# Nanobody substitutions against a phage head closure protein

The target is a phage head closure protein from Clostridium botulinum.

Target sequence: MQNKKQVMQQLARTKNKRIEIIITTENATDEDGFATGEDETVVKTVYANVRSLRGKEFYQASQGQAQDDKIFYINYFEGLTSKDQIKYKGELYNIVAPPTNIDEANKEYEIRARLVKSSG

Starting nanobody, numbered sequentially along the chain: QVQLVESGGGLVQAGGSLRLSCAASGFTFSKLLMAWYRQAPGKQRELVAAISDTGRTTYADFVKGRFTISRGNAKNTVYLQMNSLSVEDTAVYYCATYQKISSTTLDEYWGQGTQVTVSS

Co-folded model of the target and the binder:
């Protein structure tokens, strides 16, 4: 049986919400292998822990009408930027600050995102 | 302006197949990511499959190899071949796309949906 510290660390954040990350990457090559300079958009499905802002965080955000922002925690992968978007429960969110690589450990991102009101 | 029109839905017996089509108009189709989503009664809209402008595909886990997304750029159409259908696949199926309007902002476009009903 693992000791209590290891179990608590393993349970720190449960990622049980399926989300899509819409990733725009620089299109590195065409079919002939030449760089095109054009972006490519792909969808990546990941699991996240999702929370709302609370307490002082909520109050401070409400001064800029950002109190409804959500915080997403996902496992690390290379290339996530604030230019990417999140789909959660059918709704599109913009990433509003550079994703935080928690402790620079390449284990987990903390992402603040804001709901987009789409036209279509 | 993007216009997306789905077709090919209907009633089918379990184990059967359907092919959905989504015709797009009003832009350069070959540069779009195209996606299929579905929504069953009382559930949130969920990703089924996506295909990038270069042909990279993403499938939801529940697809389990039964569905194939493809694109016909000459016809400005994305397809979803659905095989081995089961009652759990009953839903309205929606075609969707995304357009970048800035380096950090993405517009989302949807079709009206086509009903797929699988009888046991």
């Amino acid at each position: 049986m693992q000791n209590k510290k290891q179990v608590m660390q393993q349970l720190a954040r449960t990622k049980n919400k399926r989300i899509e990350i819409i990733i725009t990457t620089e299109n590195a090559t065409d079919e002939d292998g030449f760089a095109t300079g054009e972006d490519e958009t792909v969808v990546k499905t990941v699991y996240a822990n999702v929370r709302s802002l609370r307490g002082k965080e909520f109050y401070q955000a409400s001064q800029g009408q950002a109190q409804d922002d959500k915080i997403f925690y996902i496992n690390y992968f290379e290339g996530l930027t604030s230019k990417d978007q999140i789909k959660y429960k059918g709704e599109l969110y913009n990433i509003v600050a550079p994703p935080t690589n928690i402790d620079e450990a390449n284990k987990e991102y903390e992402i603040r995102a804001r709901l987009v009101k789409s036209s279509g | 302006q993007v216009q997306l029109v789905e077709s090919g839905g209907g009633l089918v017996q379990a184990g059967g197949s359907l092919r959905l089509s989504c015709a797009a108009s009003g832009f350069t189709f070959s540069k779009l990511l195209m996606a299929w989503y579905r929504q069953a009664p009382g559930k949130q809209r969920e990703l089924v499959a996506a295909i990038s402008d270069t042909g990279r595909t993403t499938y939801a886990d529940f697809v389990k190899g039964r569905f194939t997304i493809s694109r016909g750029n000459a016809k400005n159409t994305v397809y979803l071949q659905m095989n081995s259908l089961s009652v759990e696949d009953t839903a309205v199926y929606y075609c969707a796309t995304y357009q970048k309007i800035s380096s950090t902002t993405l517009d989302e476009y949807w079709g009206q949906g086509t009903q797929v009903t699988v009888s046991s």

All structures and changes in binding are computed predictions, unconfirmed by measurement.

1. The mutant K31Y/S52T/S103T scores below the starting design. Originally, K31 in CDR1 forms a salt bridge with target E38, S52 in CDR2 hydrogen-bonds to target E40, and S103 in CDR3 only grazes target K83. Tyrosine removes a complementary charge and T52 may crowd its partner, but the mutant cannot be placed reliably, and no substitution can be singled out.

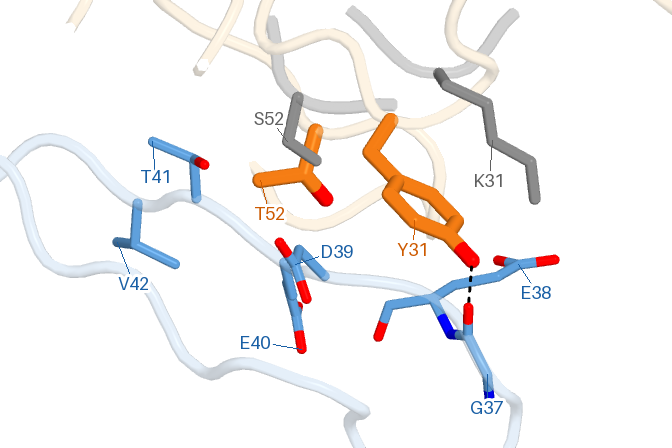
S52T and K31Y near target E38 and E40, with old side chains gray, new ones orange and target residues blue. Each close-up shows one of several predicted models, with close polar atoms joined by dashes; a bond that most other predictions lack is treated as absent in the text.

2. T58L gives a poorer predicted binder than the start. T58, in CDR2, hydrogen-bonds to the backbone of target V43. Leucine's position is uncertain, but its side chain cannot make that bond, which suggests that a polar group is useful here.

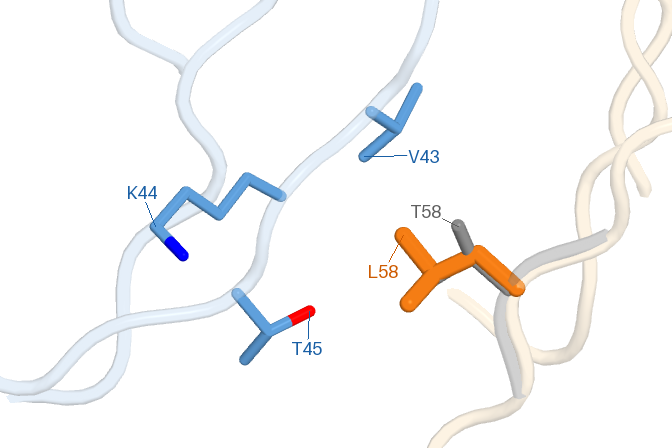
T58L, overlaid on the earlier pose, beside target V43, K44 and T45.

3. With T28I, T58N and L106R, the modelled interface deteriorates. T28 has no persistent contact to lose, whereas T58 has its hydrogen bond and L106, in CDR3, rests against target I22, Q85 and L92. Arginine plausibly suits that largely nonpolar patch badly, although no dependable structure emerges and the effects are not separated.

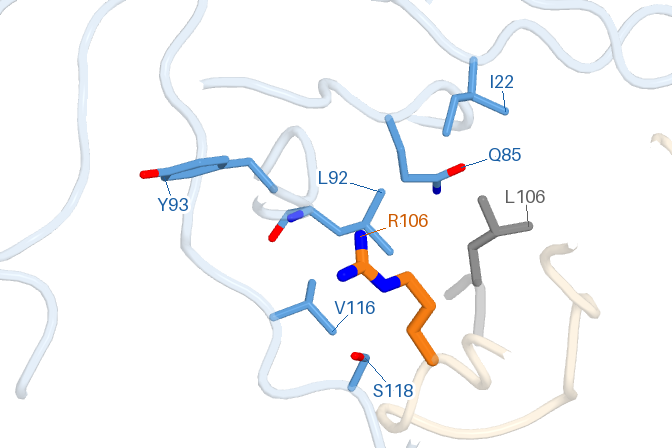
L106R, overlaid on the earlier pose, near target I22, Q85 and L92.

4. E108K scores below the start, which remains the best design so far. E108, in CDR3, forms a salt bridge with target K87. The new geometry is unresolved, but reversing the charge presumably turns attraction into repulsion.

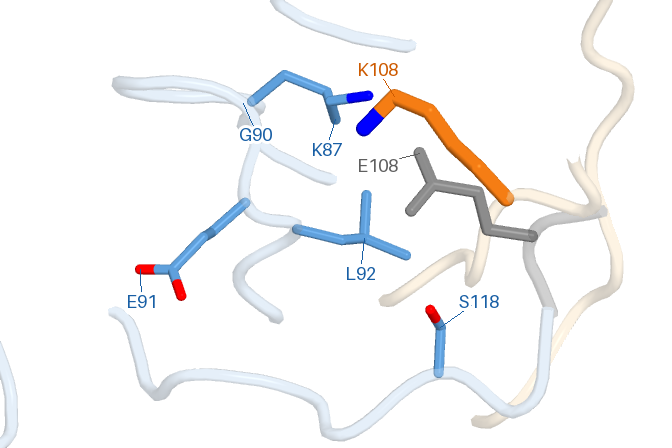
E108K, overlaid on the earlier pose, near target K87 and L92.

5. D53Y, R56H and T58E, all in CDR2, make a better predicted binder and are carried forward. D53 holds a negative charge near target E40; Y53 lies against that residue without the repulsion. H56 keeps contact with target V42 but gives up arginine's salt bridge to E40, and binder S52 loses its packing there. E58 trades threonine's bond for contact along target V43, K44 and T45, hydrogen-bonding to both backbone and side chain of T45. Relieved repulsion and longer reach could both contribute.

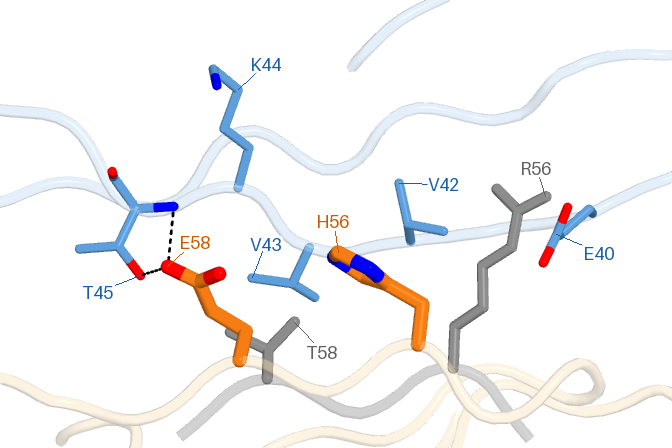
T58E and R56H with target E40 and V42 through T45.

6. The combination L33I/Y53N/E58D scores far below the best design so far. In CDR1, I33 retains leucine's contacts with target T41 and V43 and adds V42. N53 exchanges packing against target E40 for a hydrogen bond to the D39 backbone. The shorter D58 still bonds to the side chain of target T45 but no longer reaches its backbone or K44. Elsewhere, binder K31 loses contact with target E38, and binder T104 its bond to target Q85. These scattered losses may together explain the drop.

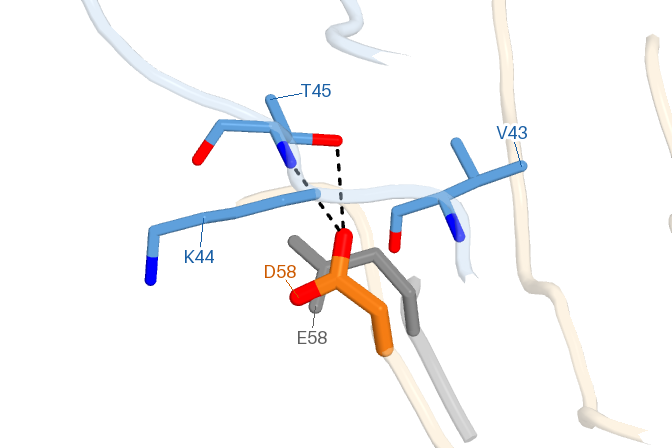
E58D beside target V43, K44 and T45.

7. E108L makes the modelled interface deteriorate sharply. E108 pairs with target K87 and touches target L92. Leucine, which cannot be located with confidence, might preserve the nonpolar contact but not the salt bridge. Together with E108K, this implies that the negative charge itself matters.

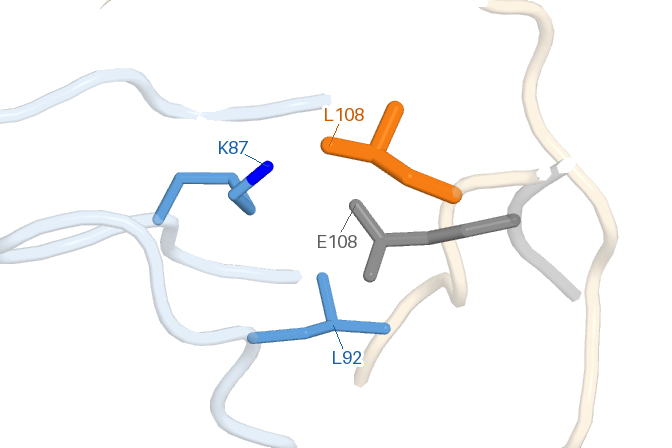
E108L, overlaid on the earlier pose, with target K87 and L92.

8. The mutant L33A/Y53S/L106R is a much poorer predicted binder. Alanine and serine shrink side chains that cover target T41 and V43, and target E40, respectively, while arginine brings charge to the patch around target I22 and L92. Lost packing is a reasonable inference, but no clear binding mode shows which change matters most.

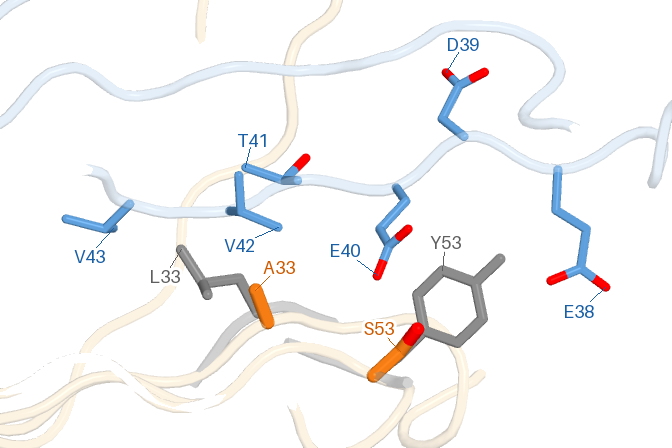
L33A and Y53S, overlaid on the earlier pose, near target E40, T41 and V43.

9. K100Y scores far below the best design so far. K100, in CDR3, lies against target T24 and hydrogen-bonds to the backbone of target K83. A rigid ring probably cannot imitate lysine's flexible chain and terminal donor, though the mutant's placement is uncertain.

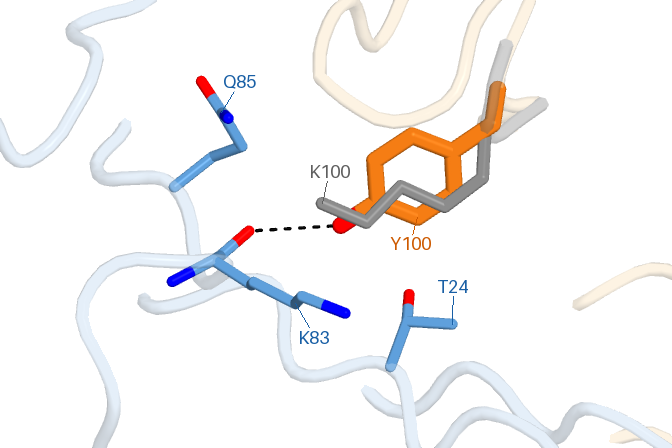
K100Y among target T24, K83 and Q85.

10. With K100L, the modelled interface deteriorates greatly, and no reliable arrangement is found. Leucine could offer nonpolar surface to target T24 but has no side-chain donor for the target K83 backbone. Both substitutions at this position point to a need for a slender chain with a charged, hydrogen-bonding tip.

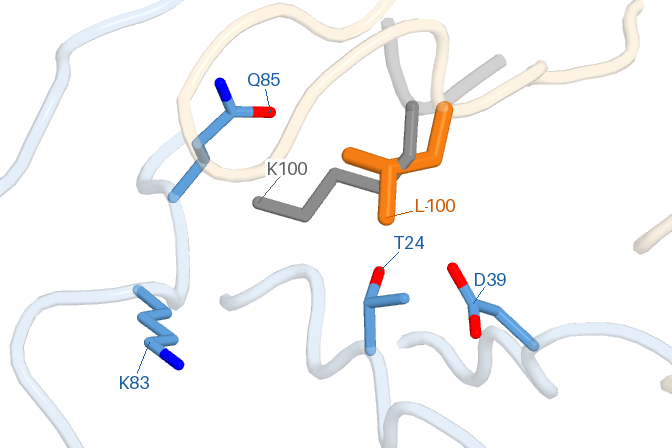
K100L near target T24, D39, K83 and Q85.

11. T104S scores about level with the best design so far and is not kept. This CDR3 residue hydrogen-bonds through its backbone, to target Q85 before and target N94 after. A main-chain contact would explain why threonine's methyl group seems dispensable.

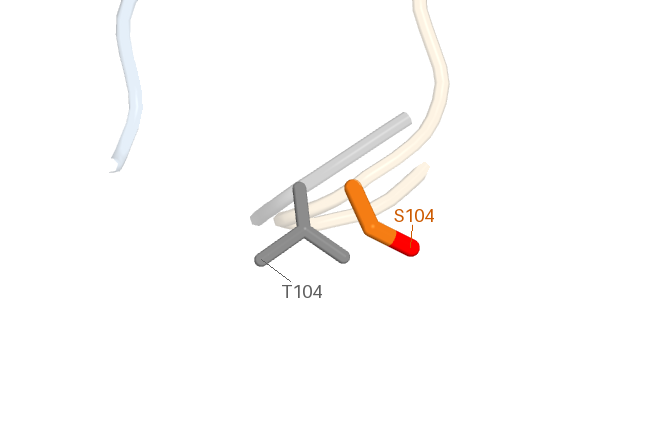
T104S, with no target residue close enough to be drawn.

12. With T54R, the modelled interface improves, and this mutant becomes the best design so far. T54, in CDR2, touches and hydrogen-bonds to target E40. Arginine keeps the packing, forms a salt bridge with E40, and extends to target D30 and the T29 backbone. Binder S52 regains packing against E40, while binder T104 loses its bond to target Q85. A long, positive side chain appears well matched to this acidic region.

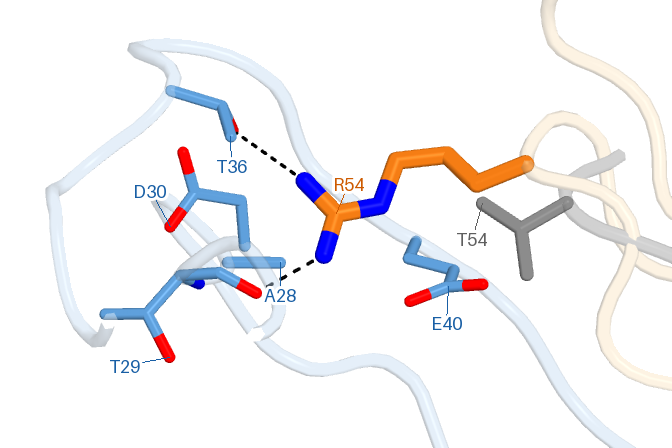
T54R with target T29, D30 and E40.

13. Combining E58M, Y98K and L106S gives a far poorer predicted binder. Methionine cannot make E58's bond to the target T45 backbone. Y98, in CDR3, contacts target I22 and hydrogen-bonds to target K87, so lysine would bring like charges together. Serine removes most of the surface that L106 presents to target I22, Q85 and L92. Any of these could be responsible, and the complex is too uncertain to decide.

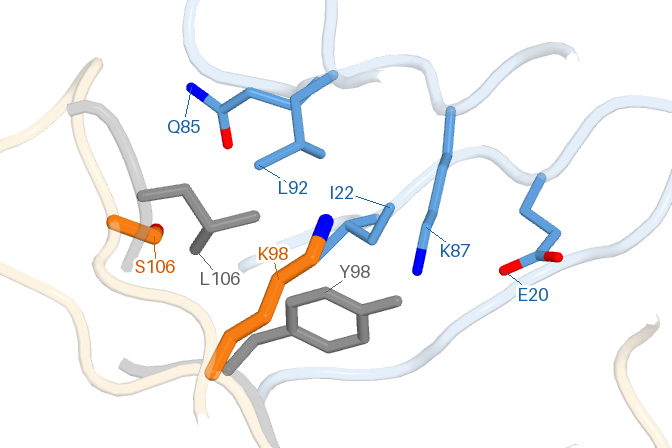
Y98K and L106S, overlaid on the earlier pose, near target I22, Q85, K87 and L92.

14. K31R/Y98E/T104Q scores far below the best design so far. Beforehand, K31 touches target E38 and the T104 backbone bonds to target N94; the new contacts cannot be assigned. Arginine conserves charge and glutamine retains a backbone, so suspicion falls on losing the Y98 ring against target I22, although no mutant isolates that change.

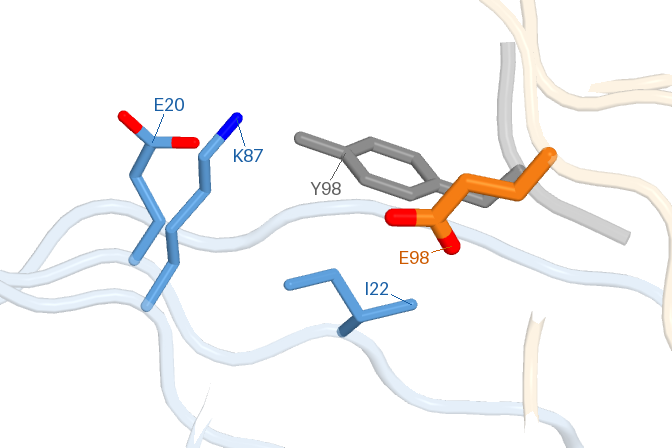
Y98E, overlaid on the earlier pose, near target E20, I22 and K87.

15. The mutant L32Y/Y53S/H56R scores above the best design so far, and all three substitutions are kept. Neither residue at position 32 contacts the target consistently. S53 only brushes target D39 and E40, giving up tyrosine's packing. The restored R56 replaces histidine's hydrogen bond to target E40 with a salt bridge and lies against target V42. Binder Y98 gains contact with target V43, while binder R54 loses its bond to target T29. The salt bridge may contribute, but its share is unknown. Y53S also occurs in mutant 8, showing how one substitution can accompany opposite outcomes.

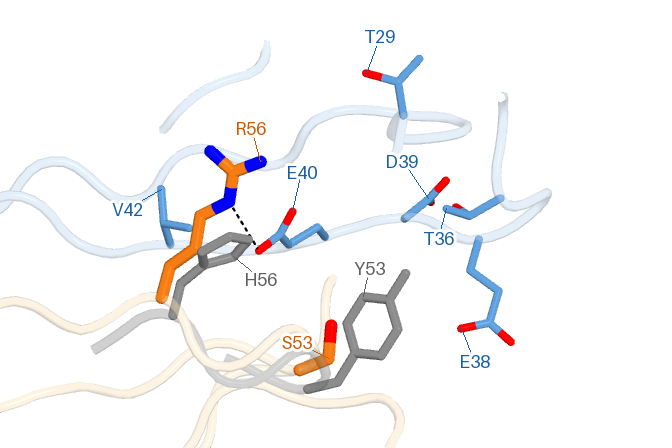
H56R and Y53S near target D39, E40 and V42.

16. L33W is a much poorer predicted binder. L33 sits against target T41, V42 and V43, whereas tryptophan misses V42. Binder R56 also loses target V42, and binder E58 loses its packing along target V43 and K44. New contacts from binder K31 to target E38 and binder Y98 to target E20 evidently do not compensate. The bulky ring probably displaces neighbouring CDR2 from the target strand.

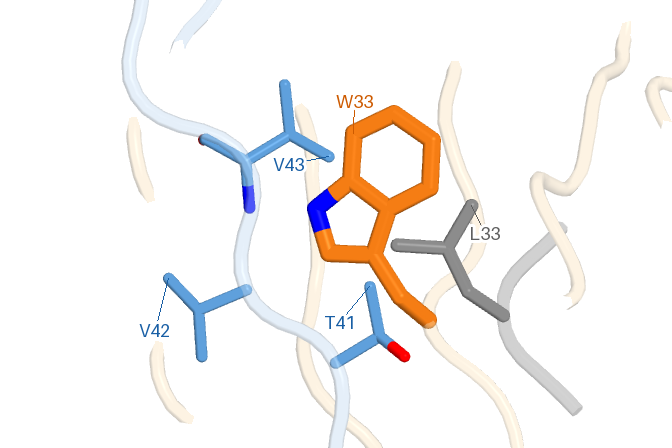
L33W beside target T41, V42 and V43.

The best design overall is mutant 15, a far better predicted binder than the start, from which it differs by L32Y, D53S, T54R and T58E.

Final sequence: QVQLVESGGGLVQAGGSLRLSCAASGFTFSKYLMAWYRQAPGKQRELVAAISSRGRTEYADFVKGRFTISRGNAKNTVYLQMNSLSVEDTAVYYCATYQKISSTTLDEYWGQGTQVTVSS

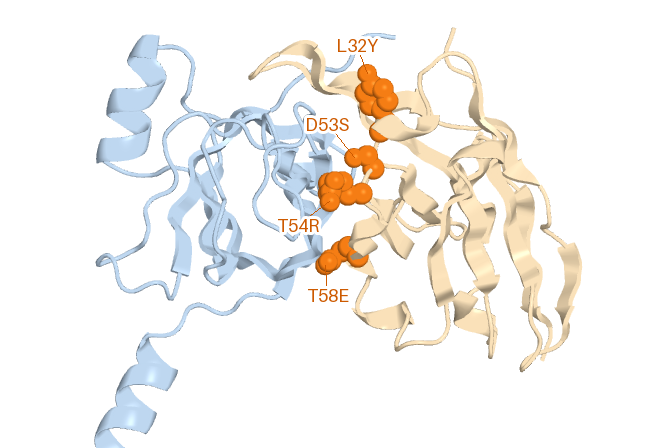
The whole final complex, with the target pale blue, the binder pale orange and side chains that differ from the start as orange spheres.

Against this target, the predictions favor positive CDR2 side chains, R54 and R56, around target D30 and E40, probably with an uncharged residue at binder position 53. Along the target strand from T41 to T45, they favor a moderately sized hydrophobic residue, L33, and a polar one that reaches the backbone, E58. In CDR3, the clearest preferences are for flexible K100 near target T24 and K83 and acidic E108 opposite target K87. Combined substitutions also support aromatic Y98 and aliphatic L106 over target I22. Framework residues add modelled contacts that no substitution tests, including Y37 with target E20, and E46 and D61 with target R18.

The predictions disfavor a bulky ring at binder position 33, a nonpolar side chain at 58, tyrosine or leucine at 100, and loss of the negative charge at 108. Less certainly, they also disfavor charged or small polar replacements at 98 and 106.